The target was the SH2 domain of mouse Vav, a signalling proto-oncogene. The site lay across its β-sheet and the neighbouring loops and helices.

Target sequence: WYAGPMERAGAEGILTNRSDGTYLVRQRVKDTAEFAISIKYNVEVKHIKIMTSEGLYRITEKKAFRGLLELVEFYQQNSLKDCFKSLDTTLQFPY

Starting nanobody (VHH): QVQLVESGGGLVQPGGSLRLSCVASGFDTDFIYPVYTGWFRQAPGKEREGLSRIGNYDPSDTSYSDSVKGRFTISRDNAKNTVYLQMNSLKPEDTAVYYCARRDFGGSRSGAEIYWGQGTQVTVSS

Modelled complex:
Amino acid sequence: WYAGPMERAGAEGILTNRSDGTYLVRQRVKDTAEFAISIKYNVEVKHIKIMTSEGLYRITEKKAFRGLLELVEFYQQNSLKDCFKSLDTTLQFPY
Amino acid sequence: QVQLVESGGGLVQPGGSLRLSCVASGFDTDFIYPVYTGWFRQAPGKEREGLSRIGNYDPSDTSYSDSVKGRFTISRDNAKNTVYLQMNSLKPEDTAVYYCARRDFGGSRSGAEIYWGQGTQVTVSS
Repeated sequence: WYAGPMERAGAEGILTNRSDGTYLVRQRVKDTAEFAISIKYNVEVKHIKIMTSEGLYRITEKKAFRGLLELVEFYQQNSLKDCFKSLDTTLQFPY
Repeated sequence: QVQLVESGGGLVQPGGSLRLSCVASGFDTDFIYPVYTGWFRQAPGKEREGLSRIGNYDPSDTSYSDSVKGRFTISRDNAKNTVYLQMNSLKPEDTAVYYCARRDFGGSRSGAEIYWGQGTQVTVSS
């Protein structure tokens, strides 16, 4: 699922024609300390910033993880709808 | 520079309507965030009151305080990066300074910083 350095347009080129629930994690090219999840859902590719602070990774204020792997594993089993009401999917299909 | 600017306030008669606008600029638009933009008001001698909120990502994710439910409607235009508050059936007790606020969860260092506009005056009197 980790695609390395990649910006929004690259992720959209990969995911636009894929099934809903197909995702990748990418490192921002403009800021290598920043990561994002890109996921196909409802004909769109959605981009979710992975915030890093205090040595932890998170996509919401409610839950933080010690690493990207732990974050991804959690959302493989838990729907993103808890953070994003209309994004009712897990990280289903790694790219 | 992150900035919120309210507009649309003014003097209106009881029973009248106003539409407030909150234009956001300087926020990162490349990502969706699990955060909200809200409308608040403060009347003289009273505490600031939360009125309504709308999801920054999902315009159908709205809530209202009991004091304005049914009279006020929050909405957003993502192309203009603007949140609106349609205020109908206005009463003298709605007189206050109205503020919009947005939490910037996706900021560079910390999760929960709240940004406030400068406010717009709404006066409801005959």

All structures and outcomes here were computed, and none was confirmed by experiment. Numbering is sequential along each chain, with no antibody scheme. Substitutions are always in the nanobody, and each variant was built on and compared with the reference, meaning the best design up to then.

D30->L + F105->Q + A112->N scored below the starting design. It removed a CDR1 charge and made CDR3 more polar, but neither design was placed reliably on the target, so contacts could not explain the drop.

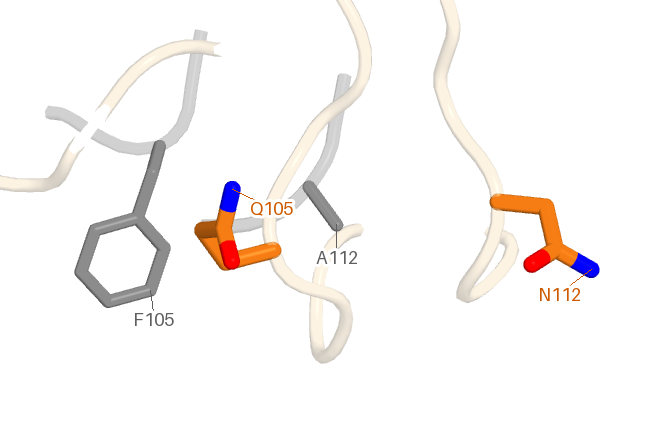
F105->Q + A112->N, with the old binder overlaid on the new pose (old side chains gray, new orange, target residues blue, though none is close enough here). In every panel, a dashed line is a polar contact in that particular model; the description keeps to bonds found in a majority of the models.

P34->T + Y57->N + D58->Y was predicted to impair binding. Losing a rigid CDR1 proline or shifting the CDR2 aromatic could have mattered, but the binding mode remained uncertain.

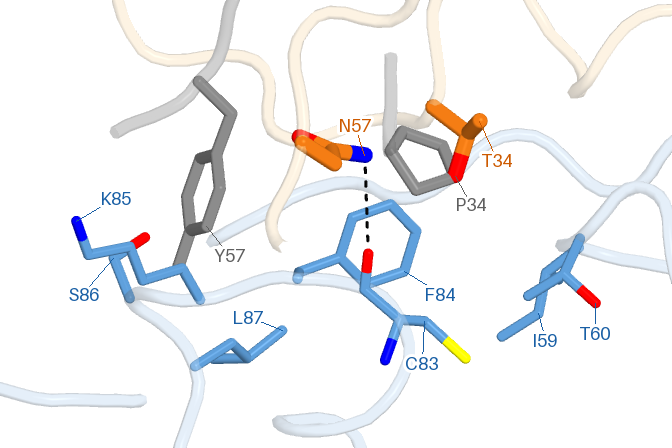
P34->T + Y57->N, with target residues including I59, T60, F84 and K85.

Y57->W alone was expected to be a weaker binder. The larger ring may have suited CDR2 less well, though there was no dependable geometry to check.

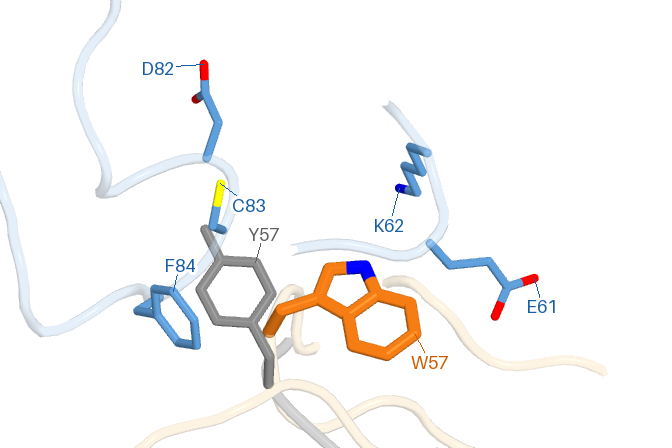
Y57->W, old binder overlaid on the new pose, with target E61, K62, D82, C83 and F84.

G107->N scored about level with the start and was not kept. Adding a small polar side chain to CDR3 left the docking unresolved.

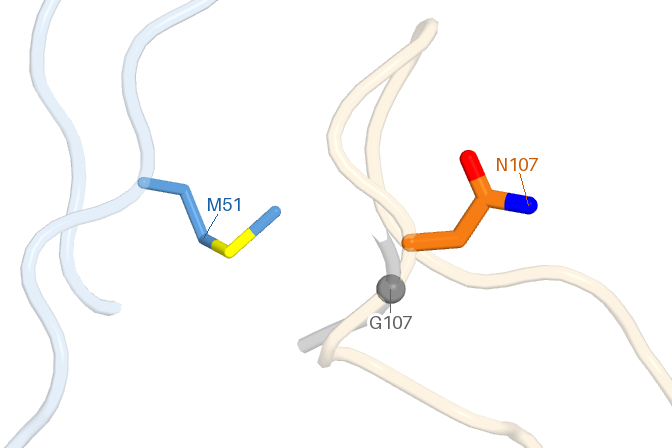
G107->N with target M51.

I32->L in CDR1 scored below the reference. Only the branching of a hydrophobic side chain changed, and the models were too uncertain to show why that mattered.

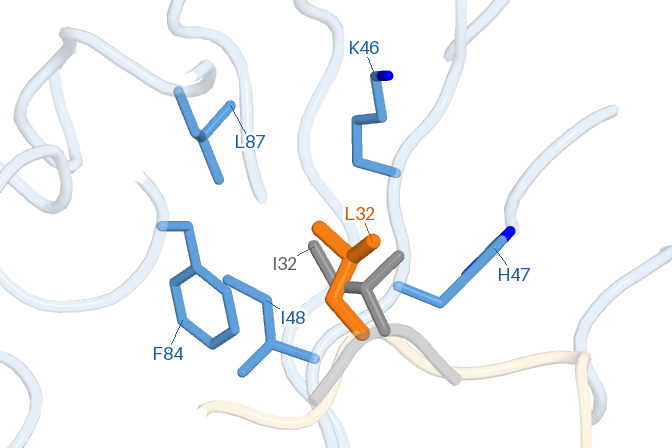
I32->L with target K46, H47, I48, F84 and L87.

P34->I + G106->L was predicted to impair binding. Replacing proline and glycine may have altered the shapes of CDR1 and CDR3, but again no trustworthy complex emerged.

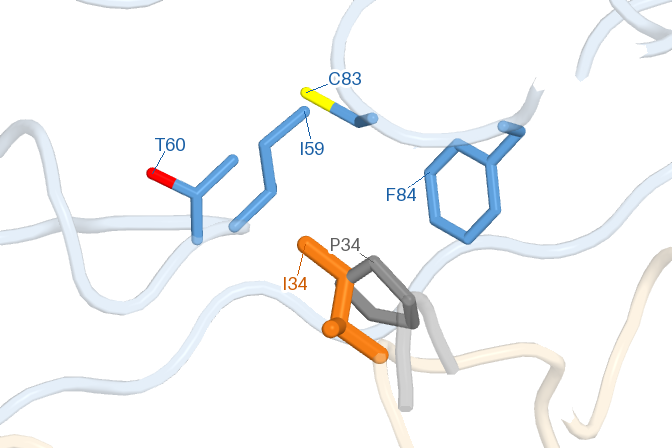
P34->I with target I59, T60, C83 and F84.

F31->E + I32->M + S110->W scored above the start and became the reference, now with a well-defined interface. In CDR1, E31 formed salt bridges with target R26 and R28 and lay against A36, H47, I48 and K49. SH2 domains normally hold phosphate in this basic pocket, so a carboxylate was a plausible fit.

Next door, the binder's M32 made backbone-to-backbone hydrogen bonds with target H47 and K49 and rested on the hydrophobic I48 and F84. W110 in CDR3 only grazed target S53 and E54. The contacts suggested that CDR1 mattered most, but no substitution was tested alone.

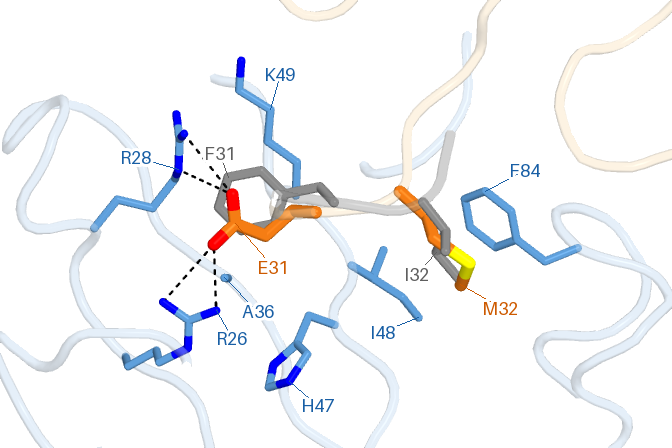
F31->E + I32->M with target R26, R28, A36, H47, I48, K49 and F84.

M32->P + P34->G + G107->S was expected to be a weaker binder, and the defined binding mode disappeared. Proline lacks a backbone NH, so it may have disrupted the pairing at position 32. Glycine also removed the P34 ring that had leaned on target M51, I59 and T60, whereas G107 had merely brushed target K49.

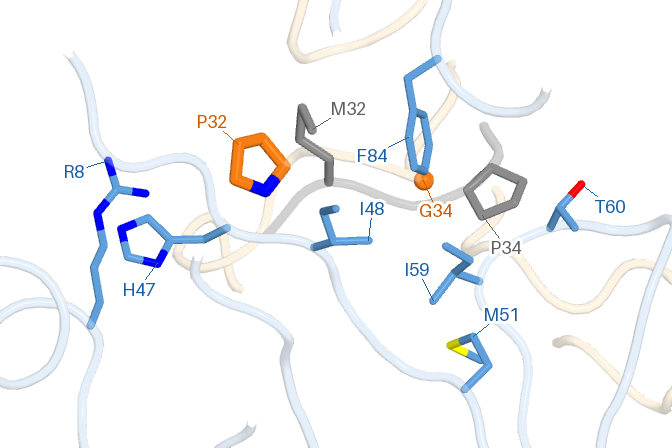
M32->P + P34->G, with target residues including H47, I48, I59, T60 and F84.

F105->L made little difference to predicted binding. The CDR3 phenylalanine had contacted target M51, R58 and E61, and leucine retained M51 and E61, suggesting that the aromatic ring was dispensable.

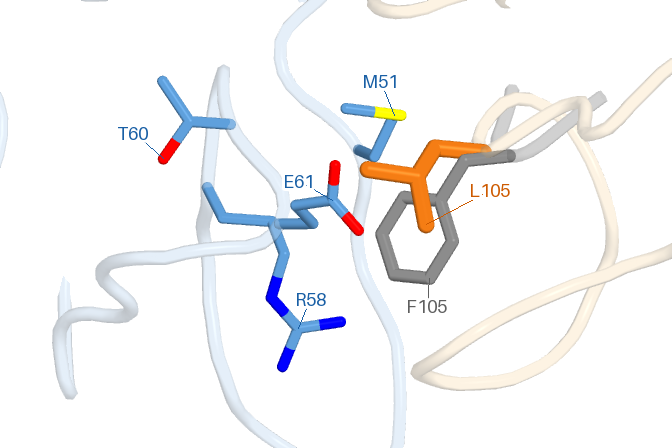
F105->L with target M51, R58, T60 and E61.

F105->R also scored about the same as the reference. Arginine stayed against target M51 and gained a salt bridge with E34, while CDR1 packing shifted and CDR2 lost contacts with target F84 and K85. These changes may have cancelled out, and F105 stayed.

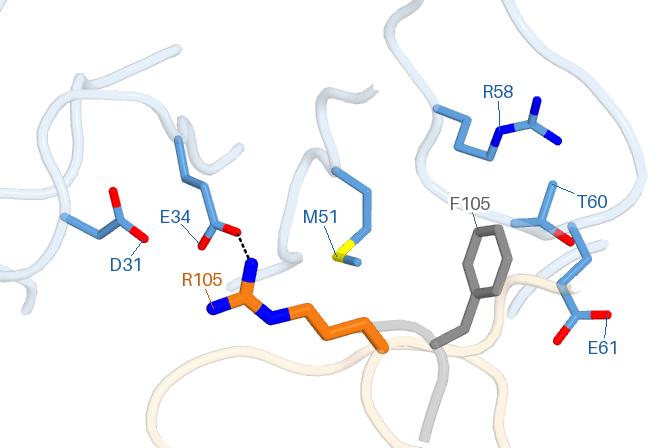
F105->R, with target residues including E34, M51, R58 and E61.

G106->K left predicted binding essentially unchanged and was not carried forward. Glycine's backbone hydrogen bond to target K49 vanished, and lysine found no lasting partner. New contacts, including a hydrogen bond from binder D58 to the target K85 backbone, may have compensated.

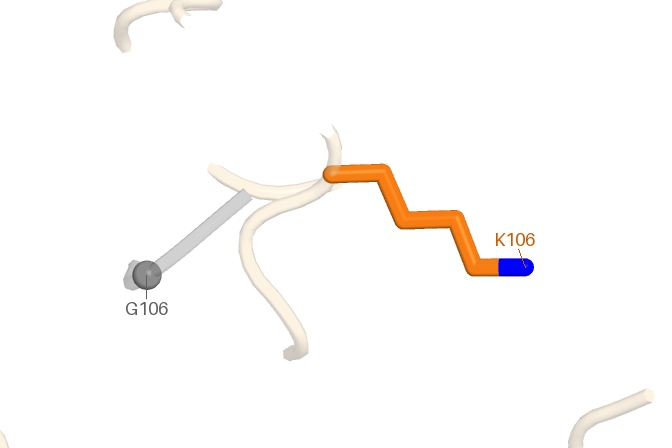
G106->K, old binder overlaid on the new pose, with no target residue near enough to draw.

D61->Y scored far above the reference and replaced it. Neither residue at this CDR2 position touched the target consistently, so direct contacts did not explain the gain. Elsewhere, binder Y36 gained a hydrogen bond to target E61, and the F105 and G107 backbones bonded to target R58, while some packing on M51 and R58 was lost. The effect may have been indirect, through how the loops settled.

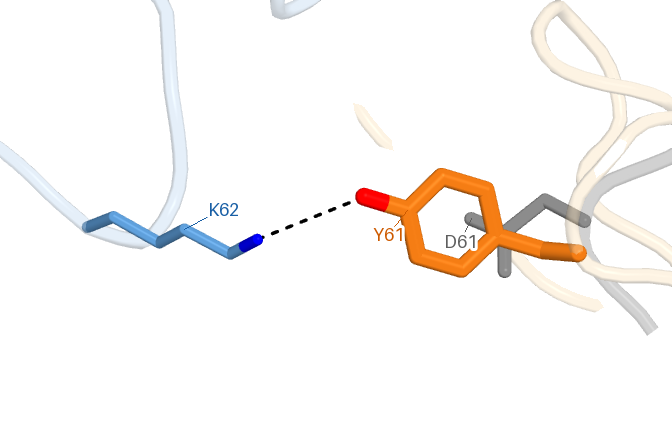
D61->Y with target K62.

E31->I + Y61->D + W110->S was predicted to impair binding. Isoleucine occupied the same pocket but could not form the salt bridges with target R26 and R28. Serine gave up the tryptophan's packing against target S53, E54, R58 and A64. The restored D61 formed a salt bridge with target K85, yet it undid a favourable substitution. Any of the three could have contributed.

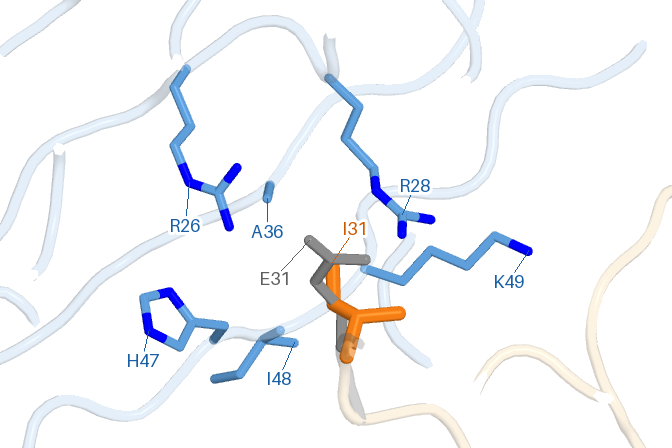
E31->I with target R26, R28, A36, H47, I48 and K49.

E31->H + S60->I scored below the reference. Histidine hydrogen-bonded to target R26 but lost the salt bridges, again consistent with a preference for negative charge. In CDR2, isoleucine lost serine's glancing contact with target K85, so position 31 was not the only possible cause.

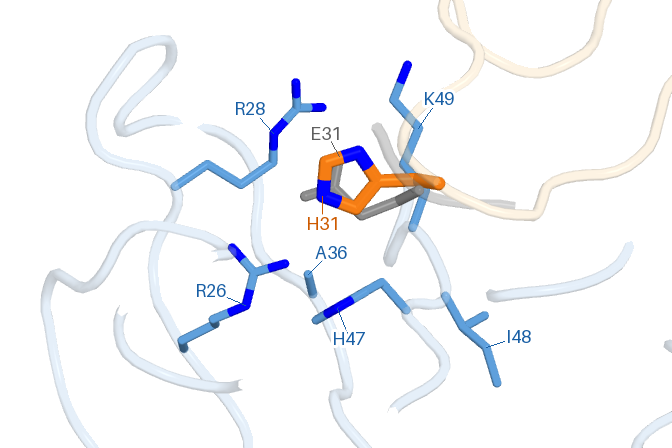
E31->H with target R26, R28, A36, H47, I48 and K49.

G107->L + R109->S was expected to be a much weaker binder. S109 gained a backbone hydrogen bond to target S53, which arginine had only skimmed. However, the backbone bonds from binder positions 105 and 107 to target R58 disappeared, as did those from G106 to target K49 and from Y36 to target E61. Leucine may have prevented a close CDR3 fit that glycine allowed, although its effect was not isolated.

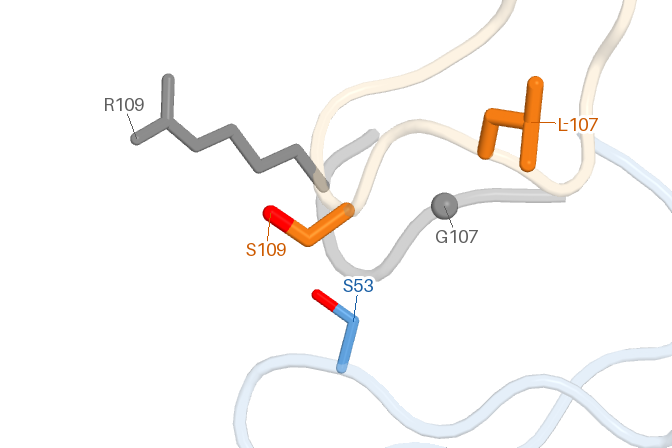
G107->L + R109->S with target S53.

N56->Q + A112->G was predicted to improve binding and became the reference. Neither position, in CDR2 and CDR3 respectively, held a stable target contact before or after. Elsewhere, binder D28 gained a salt bridge with target K30, the S108 backbone bonded to target S53, and W110 hydrogen-bonded to target E54. Glycine may have let CDR3 adjust, but the two substitutions could not be separated.

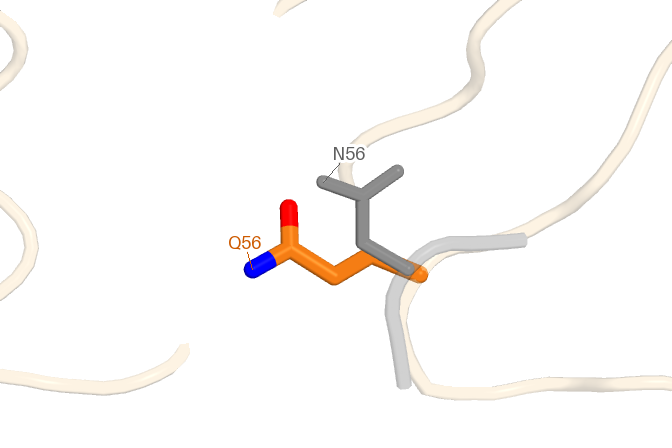
N56->Q, with no target residue near enough to draw.

That variant was the best overall, scoring far above the start with a confidently modelled interface. It carried F31->E + I32->M + N56->Q + D61->Y + S110->W + A112->G.

Final sequence: QVQLVESGGGLVQPGGSLRLSCVASGFDTDEMYPVYTGWFRQAPGKEREGLSRIGQYDPSYTSYSDSVKGRFTISRDNAKNTVYLQMNSLKPEDTAVYYCARRDFGGSRWGGEIYWGQGTQVTVSS

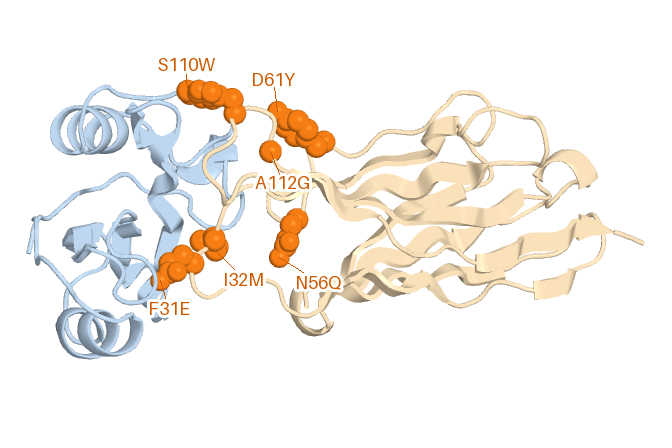
The whole final complex, with the target pale blue, the binder pale orange and side chains that differ from the start as orange spheres.

Taken together, the predictions favoured an acidic CDR1, with glutamate at 31 facing target R26 and R28, and binder D28 and D30 pairing with target K30. Position 32 suited methionine, with its backbone free to pair with the target strand and its side chain on target F84. Tyrosine at 61 was the only gain traced to a single substitution, and in the final model it hydrogen-bonded to target K62. Binder Y36 and Y57 added contacts with target E61 and with F84 and K85, respectively.

In CDR3, the models favoured a glycine-rich backbone reaching target K49, S53 and R58, with tryptophan at 110 covering the surface around target E54, L56 and A64. Q56 and G112 helped as a pair, while 105 tolerated leucine or arginine and 106 tolerated lysine. The changes to avoid, all judged from combined substitutions, were removing the charge at 31, putting proline at 32, replacing P34, placing a bulky hydrophobic residue at 107 and shrinking W110.